Mutating a nanobody against the putative glutamine amidotransferase MTH_191

The target is MTH_191 from Methanothermobacter thermautotrophicus: CGIAGVVYKDGKLHSVGADMTRMLHALQHRGPDSAGFAIYGGLGLEENDYLLNIEVKDKPGLLDMVKETVELVSPIGSDEVIPSVENHIIYRCRITLESFSQLKPLIMDIDSIDDVIVLNGSHSFEMIKDVGSVLEIADRYDTWSKKGTHAIGHTRFSTESIVDRYHAHPFQSYIIPDITVVHNGQITNYWKIREPLERKGHIFETNNDTECIVHYVADKLASGYSLEEALEQSVKDMDGPFSYIVGTPQGVGIAKDQLGLRPGVMAENDEVFAVASEEVSLREVMDTSEVEQISPGEVRVYEI

The starting nanobody is: EVQLVESGGGLVQPGGSLRLSCAASGSIFSIYAMAWYRQAPGKGRELVAGISSGGSTSYADSVKGRFTISRDNAKNTLYLQMNSLRPEDTAVYYCAARIWGQTGYSDYWGQGTLVTVSS

The target surface to keep in view includes a helix and loop running from Asp219 to Glu229, nonpolar side chains such as Ile176 and Ile179, and a more polar group formed by Glu47, Tyr50, His123 and Ser124. Numbering runs sequentially along each chain and follows no antibody convention. All structures and outcomes here are computed predictions; none comes from an experiment. Each mutant is built on the incumbent, the best design so far. At first that is the starting nanobody, which has no reliably modelled position on the target.

1. I99T, G101E and S106F, all in CDR3, are predicted to leave binding as poor as before. The loop trades a hydrophobic side chain for a polar one and gains an acid and an aromatic ring, but still finds no convincing place on the target. The mutations are dropped.

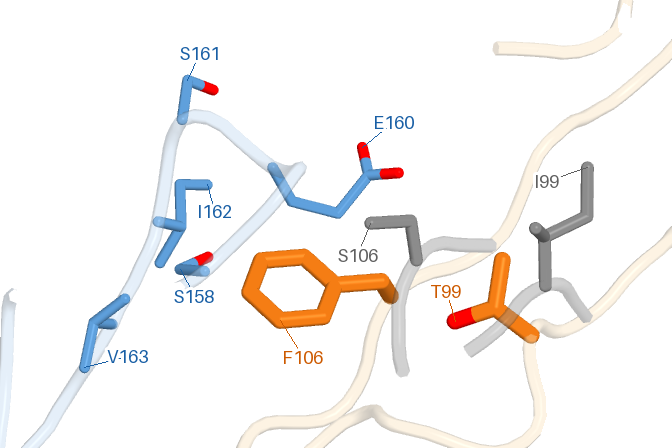
S106F and I99T near target Ser158 and Glu160 to Val163, with the old binder overlaid on the new pose, old side chains gray, new ones orange and target residues blue. The close-ups each come from a single predicted structure, whose polar contacts are dashed; a bond that most other predictions lack is treated as absent in the text.

2. With I99Y, G101E and S106R, no improvement is expected either. The same positions now carry an aromatic ring, an acid and a base, yet the placement remains too uncertain for contacts to be read. The start remains the incumbent.

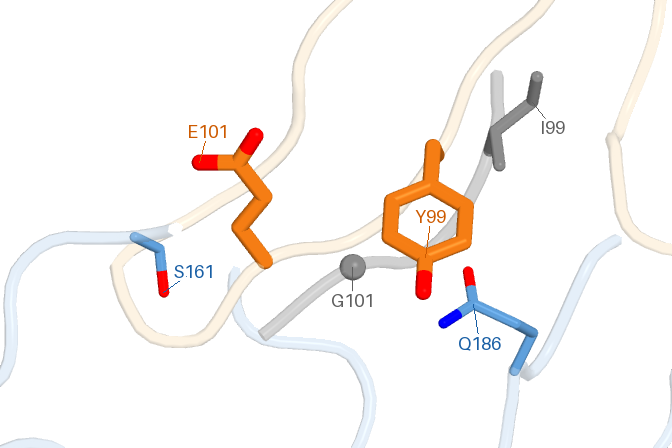
G101E and I99Y near target Ser161 and Gln186, with the old binder overlaid on the new pose.

3. For G101Y with S106T, the predicted effect is again neutral. A bulky ring replaces a flexible CDR3 glycine and a serine gains a methyl group, but no dependable binding mode emerges. Neither is kept.

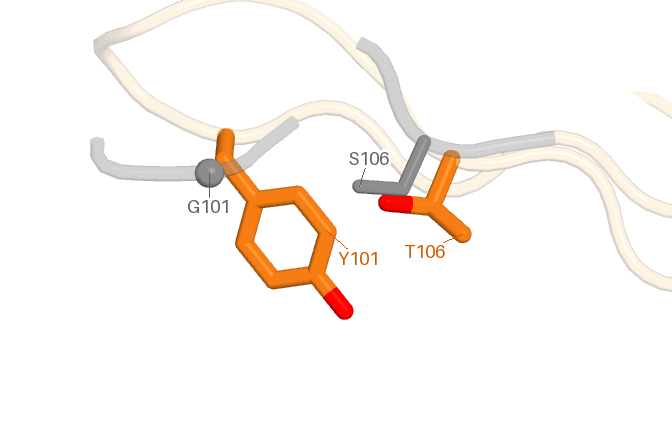
G101Y and S106T, with no target residue near enough to draw.

4. I28T and S58D are predicted to boost binding greatly. The nanobody now has a defined position, in which Asp58 of CDR2 forms a salt bridge with target Lys220, and both hydrogen bonds to and rests against target Tyr225. A carboxylate is a natural partner for a lysine and a tyrosine hydroxyl. Thr28 in CDR1 makes no lasting contact, so Asp58 looks the likelier cause, although the two are not tested separately. Both pass into the new incumbent.

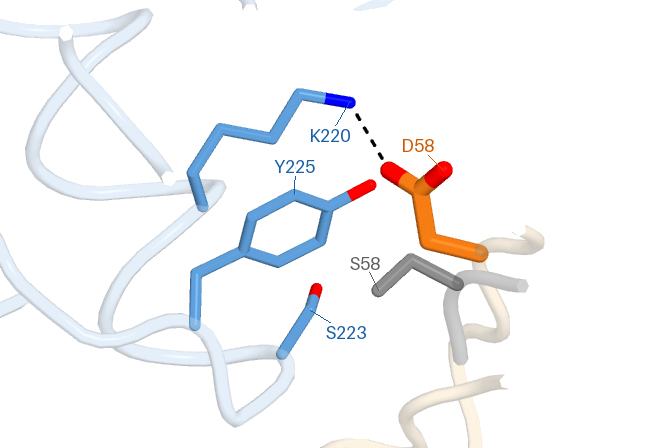
S58D beside target Lys220, Ser223 and Tyr225.

5. The mutant carrying S27F, G101T and Q102H is expected to be a far weaker binder. In the incumbent, Ser27 has no stable contact and Gly101 only grazes target Pro177. Gln102 is well engaged, hydrogen bonding to target Tyr50 and His123, lying against both and Pro177, and bonding through its backbone to target Ser124. The mutant can no longer be placed reliably, so its contacts cannot show which change is responsible. All three are discarded.

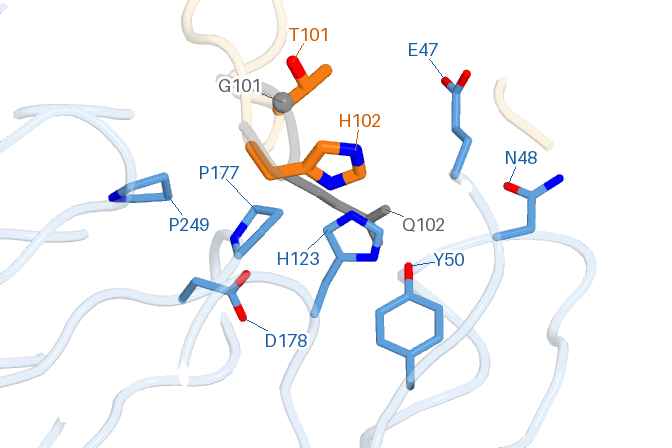
Q102H and G101T with target Glu47, Tyr50, His123, Pro177 and Pro249.

6. S56N, Q102H and T103S together are predicted to weaken binding slightly. Binder position 56 still brushes target Lys200 and Ser223, as position 103 does target Pro249 and Gln250. His102 keeps the hydrogen bond to target Tyr50 and adds bonds to Glu47, but gives up those to His123 and Ser124 and the packing on Pro177. Binder Arg98 also trades a salt bridge with target Glu229 for a bond to the Tyr225 backbone. These exchanges may amount to a small net loss, and the incumbent stands.

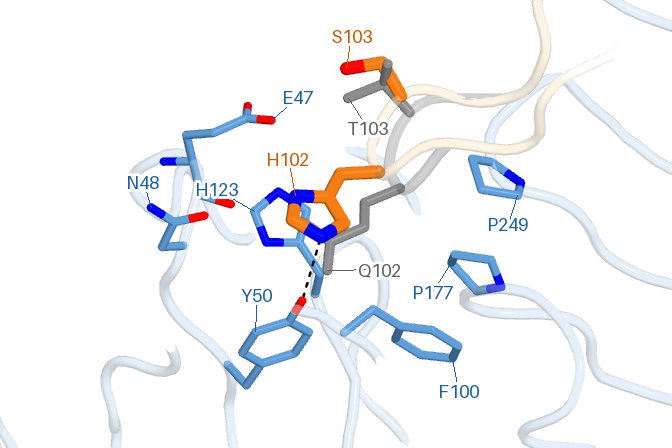
Q102H and T103S with target Glu47, Tyr50, His123, Pro177 and Pro249.

7. S53T, G101T and D107Q are expected to help. Thr101 lightly touches target Pro249 as well as Pro177, Thr53 loses the serine's faint contact with target Ala222, and binder position 107 stays unengaged. Binder Arg98 gains a hydrogen bond to the backbone of target Tyr225, while Asp58 loses its bond to that residue. Such modest changes do not clearly explain the gain, though threonine may steady CDR3 better than glycine. All three mutations are carried forward.

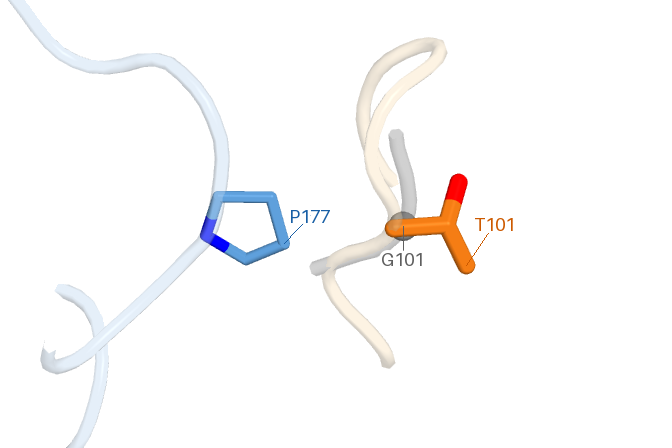
G101T next to target Pro177.

8. The predicted effect of S56N with Q102H is negative. Asn56 in CDR2 leans on target Lys200, where serine only skimmed Ser223. His102 retains the bond to target Tyr50 and adds packing against target Phe100, but lacks the glutamine's hydrogen bonds to the Glu47 backbone and to Ser124. Among other shifts, binder Tyr105 stops packing against target Gln250. The added contact apparently fails to repay the losses, and the pair is dropped.

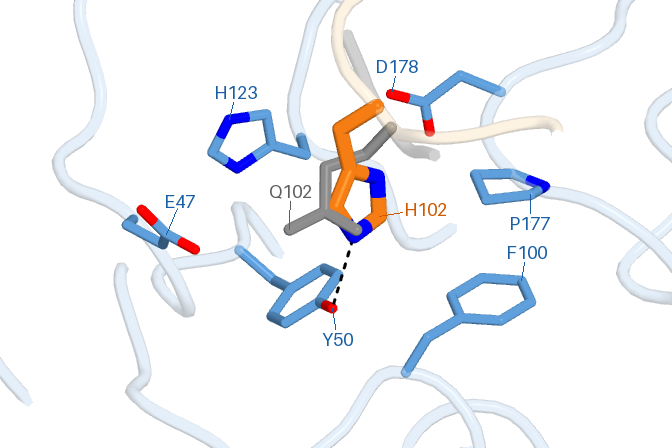
Q102H among target Glu47, Tyr50, Phe100, His123 and Pro177.

9. Q102H alone is predicted to diminish binding. The histidine hydrogen bonds to target His123 and keeps the links to Glu47 and Ser124, but loses Tyr50 and Pro177. Elsewhere, binder Trp100 gains packing on target Pro249 while Tyr105 loses it on target Gln250. Here the cost belongs to a single mutation, perhaps because a rigid ring adapts to this polar patch less readily than a flexible amide. The incumbent keeps Gln102.

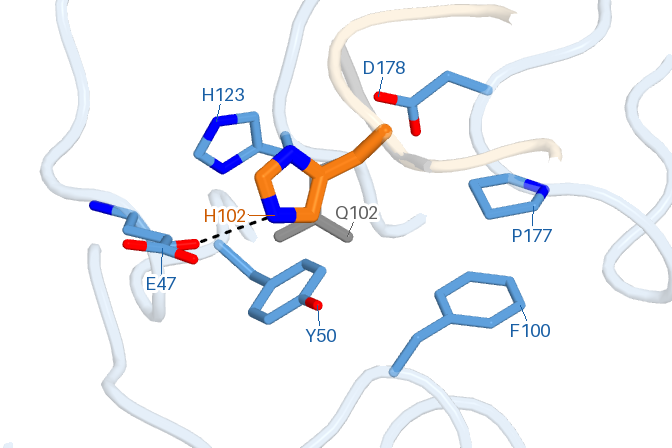
Q102H with target Glu47, Tyr50, His123, Pro177 and Asp178.

10. A35S combined with Q102H is predicted to strengthen binding. His102 again engages target Glu47, His123 and Ser124 without Tyr50 or Pro177. The only difference from mutant 9 is A35S, so the credit goes to that CDR1 serine. In this model it merely grazes target Gly224, as alanine did, and the contacts do not explain the gain. A small hydroxyl could plausibly suit the exposed backbone of the glycine. Both mutations enter the incumbent.

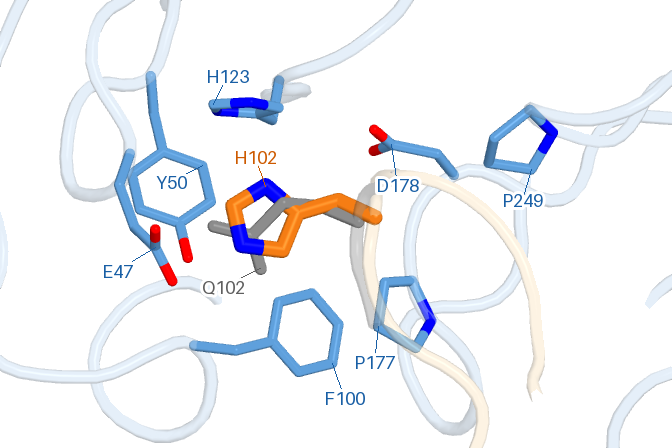
Q102H surrounded by target Glu47, Tyr50, His123, Pro177 and Pro249.

11. A33I and T103E are expected to make little difference. Binder Ala33 lightly touches the target from Leu221 to Gly224, whereas isoleucine settles against Ala222. Glu103 stays at the fringe, by target Pro249 and Gln250. The binder gains hydrogen bonds from Tyr37 to target Gly224 and from His102 to target Tyr50, but loses those from Ile51 to target Ser223 and from Asp58 to target Tyr225. The changes seem to cancel, and neither mutation is kept.

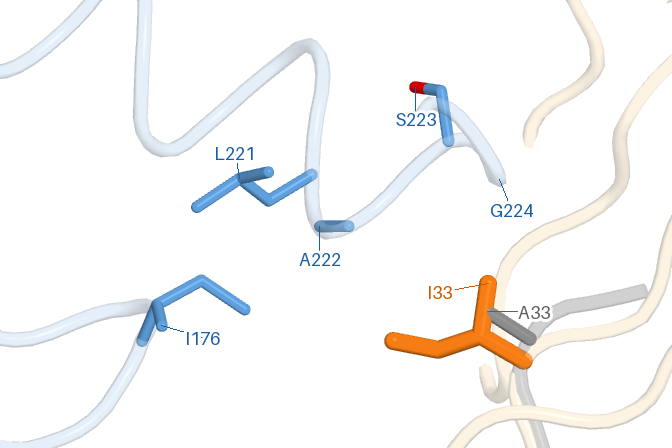
A33I with target Ile176 and Leu221 to Gly224.

12. S27F with A33I is expected to hurt badly. Beforehand, binder Ser27 makes no stable contact and Ala33 only light ones; afterwards there is no trustworthy complex to inspect. A33I is tolerated in mutant 11, and S27F also features in the collapse of mutant 5, so suspicion falls on the phenylalanine. It may distort CDR1, though it is never tested alone. The incumbent is unchanged.

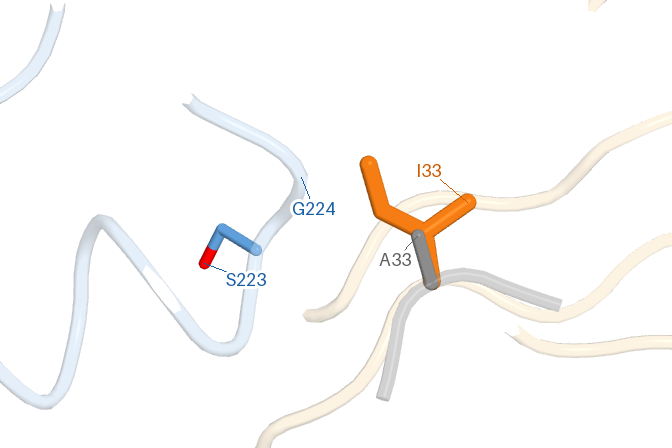
A33I near target Ser223 and Gly224, with the old binder overlaid on the new pose.

13. The reversion H102Q is predicted to boost binding slightly. Glutamine keeps the bonds to target His123 and Ser124, regains hydrogen bonding and packing with Tyr50, and bonds to the Glu47 backbone instead of resting against that residue. This agrees with mutant 9 and indicates that the benefit of binder Ser35 does not require histidine. This mutant becomes the incumbent.

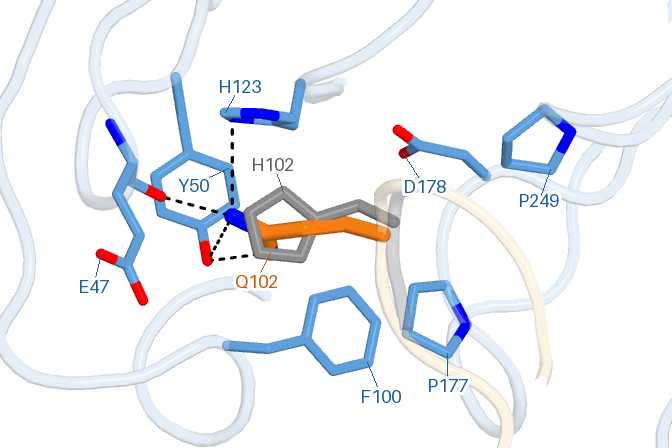
H102Q among target Glu47, Tyr50, Phe100, His123 and Pro177.

14. S52W has a strongly negative predicted effect. The CDR2 serine only skims target Ala222 and Ser223, while tryptophan presses against both. Although binder Arg98 and Gln102 gain contacts, Ile51 loses its backbone-to-backbone hydrogen bond with target Ser223, and framework Tyr37 loses its hold on target Glu229. The large ring probably wedges this face out of register. Mutant 11 loses the Ile51 bond without harm, so that loss alone is unlikely to be the explanation. Ser52 stays.

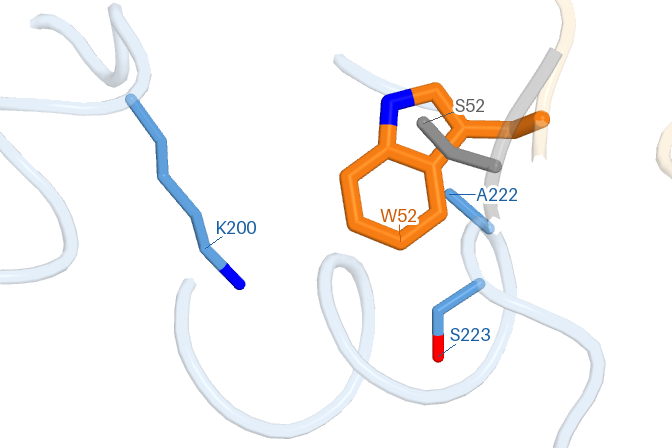
S52W beside target Lys200, Ala222 and Ser223.

15. Q102N is predicted to leave binding about the same. The shorter amide keeps the bonds to target Tyr50 and Ser124 and still lies against Tyr50 and His123, but no longer hydrogen bonds to Glu47 or His123. Binder Trp100 gains contact with target Pro177, while Tyr105 lets go of target Glu303. Either amide seems to serve, and the incumbent retains glutamine.

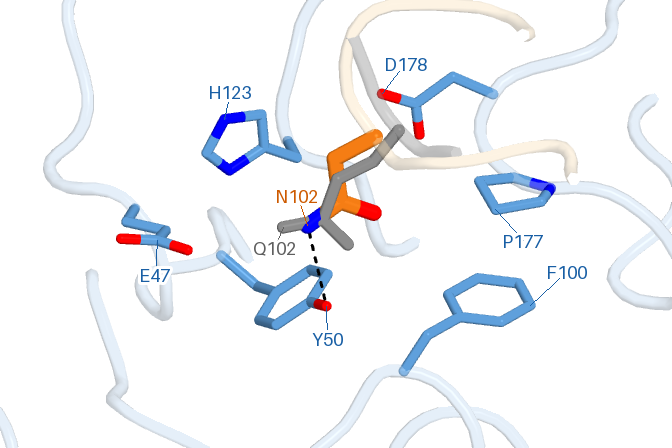
Q102N with target Glu47, Tyr50, Phe100, His123 and Pro177.

The best design is mutant 13, which carries I28T, A35S, S53T, S58D, G101T and D107Q. Its interface is modelled with confidence, and it is expected to be a far stronger binder than the start.

Its sequence is: EVQLVESGGGLVQPGGSLRLSCAASGSTFSIYAMSWYRQAPGKGRELVAGISTGGSTDYADSVKGRFTISRDNAKNTLYLQMNSLRPEDTAVYYCAARIWTQTGYSQYWGQGTLVTVSS

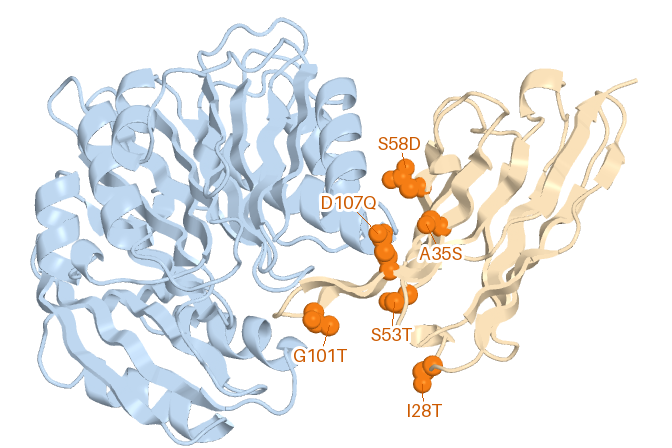
The whole final complex, with the target pale blue, the binder pale orange and the side chains that differ from the start as orange spheres.

The predictions favor a binder that meets the backbone of the target's Ser223 to Tyr225 loop with polar groups. In the final model, binder Ser35 and Arg98 hydrogen bond to the backbone of target Gly224, and the Ile51 main chain pairs with that of target Ser223. Serine at 35 is the best isolated improvement. An acid at binder position 58 suits target Lys220 and Tyr225 despite the nearby like charge of Asp219. The framework contributes too, with Leu47 against target Tyr225 and Tyr37 bonded to target Glu229.

In CDR3, the favored design sets the large hydrophobic Trp100 against target Ile176, Ile179, Leu221 and Thr248, and the polar aromatic Tyr105 against target Gln250 and Glu303, although neither position is varied. At binder position 102, facing target Tyr50 and His123, the predictions prefer glutamine, or about equally asparagine, to histidine. Binder Thr28, Thr53, Thr101 and Gln107 arrive in favorable combinations, with their individual worth unresolved. The changes to avoid are tryptophan at binder position 52 and, less certainly, phenylalanine at 27, where the predictions favor keeping the small serines.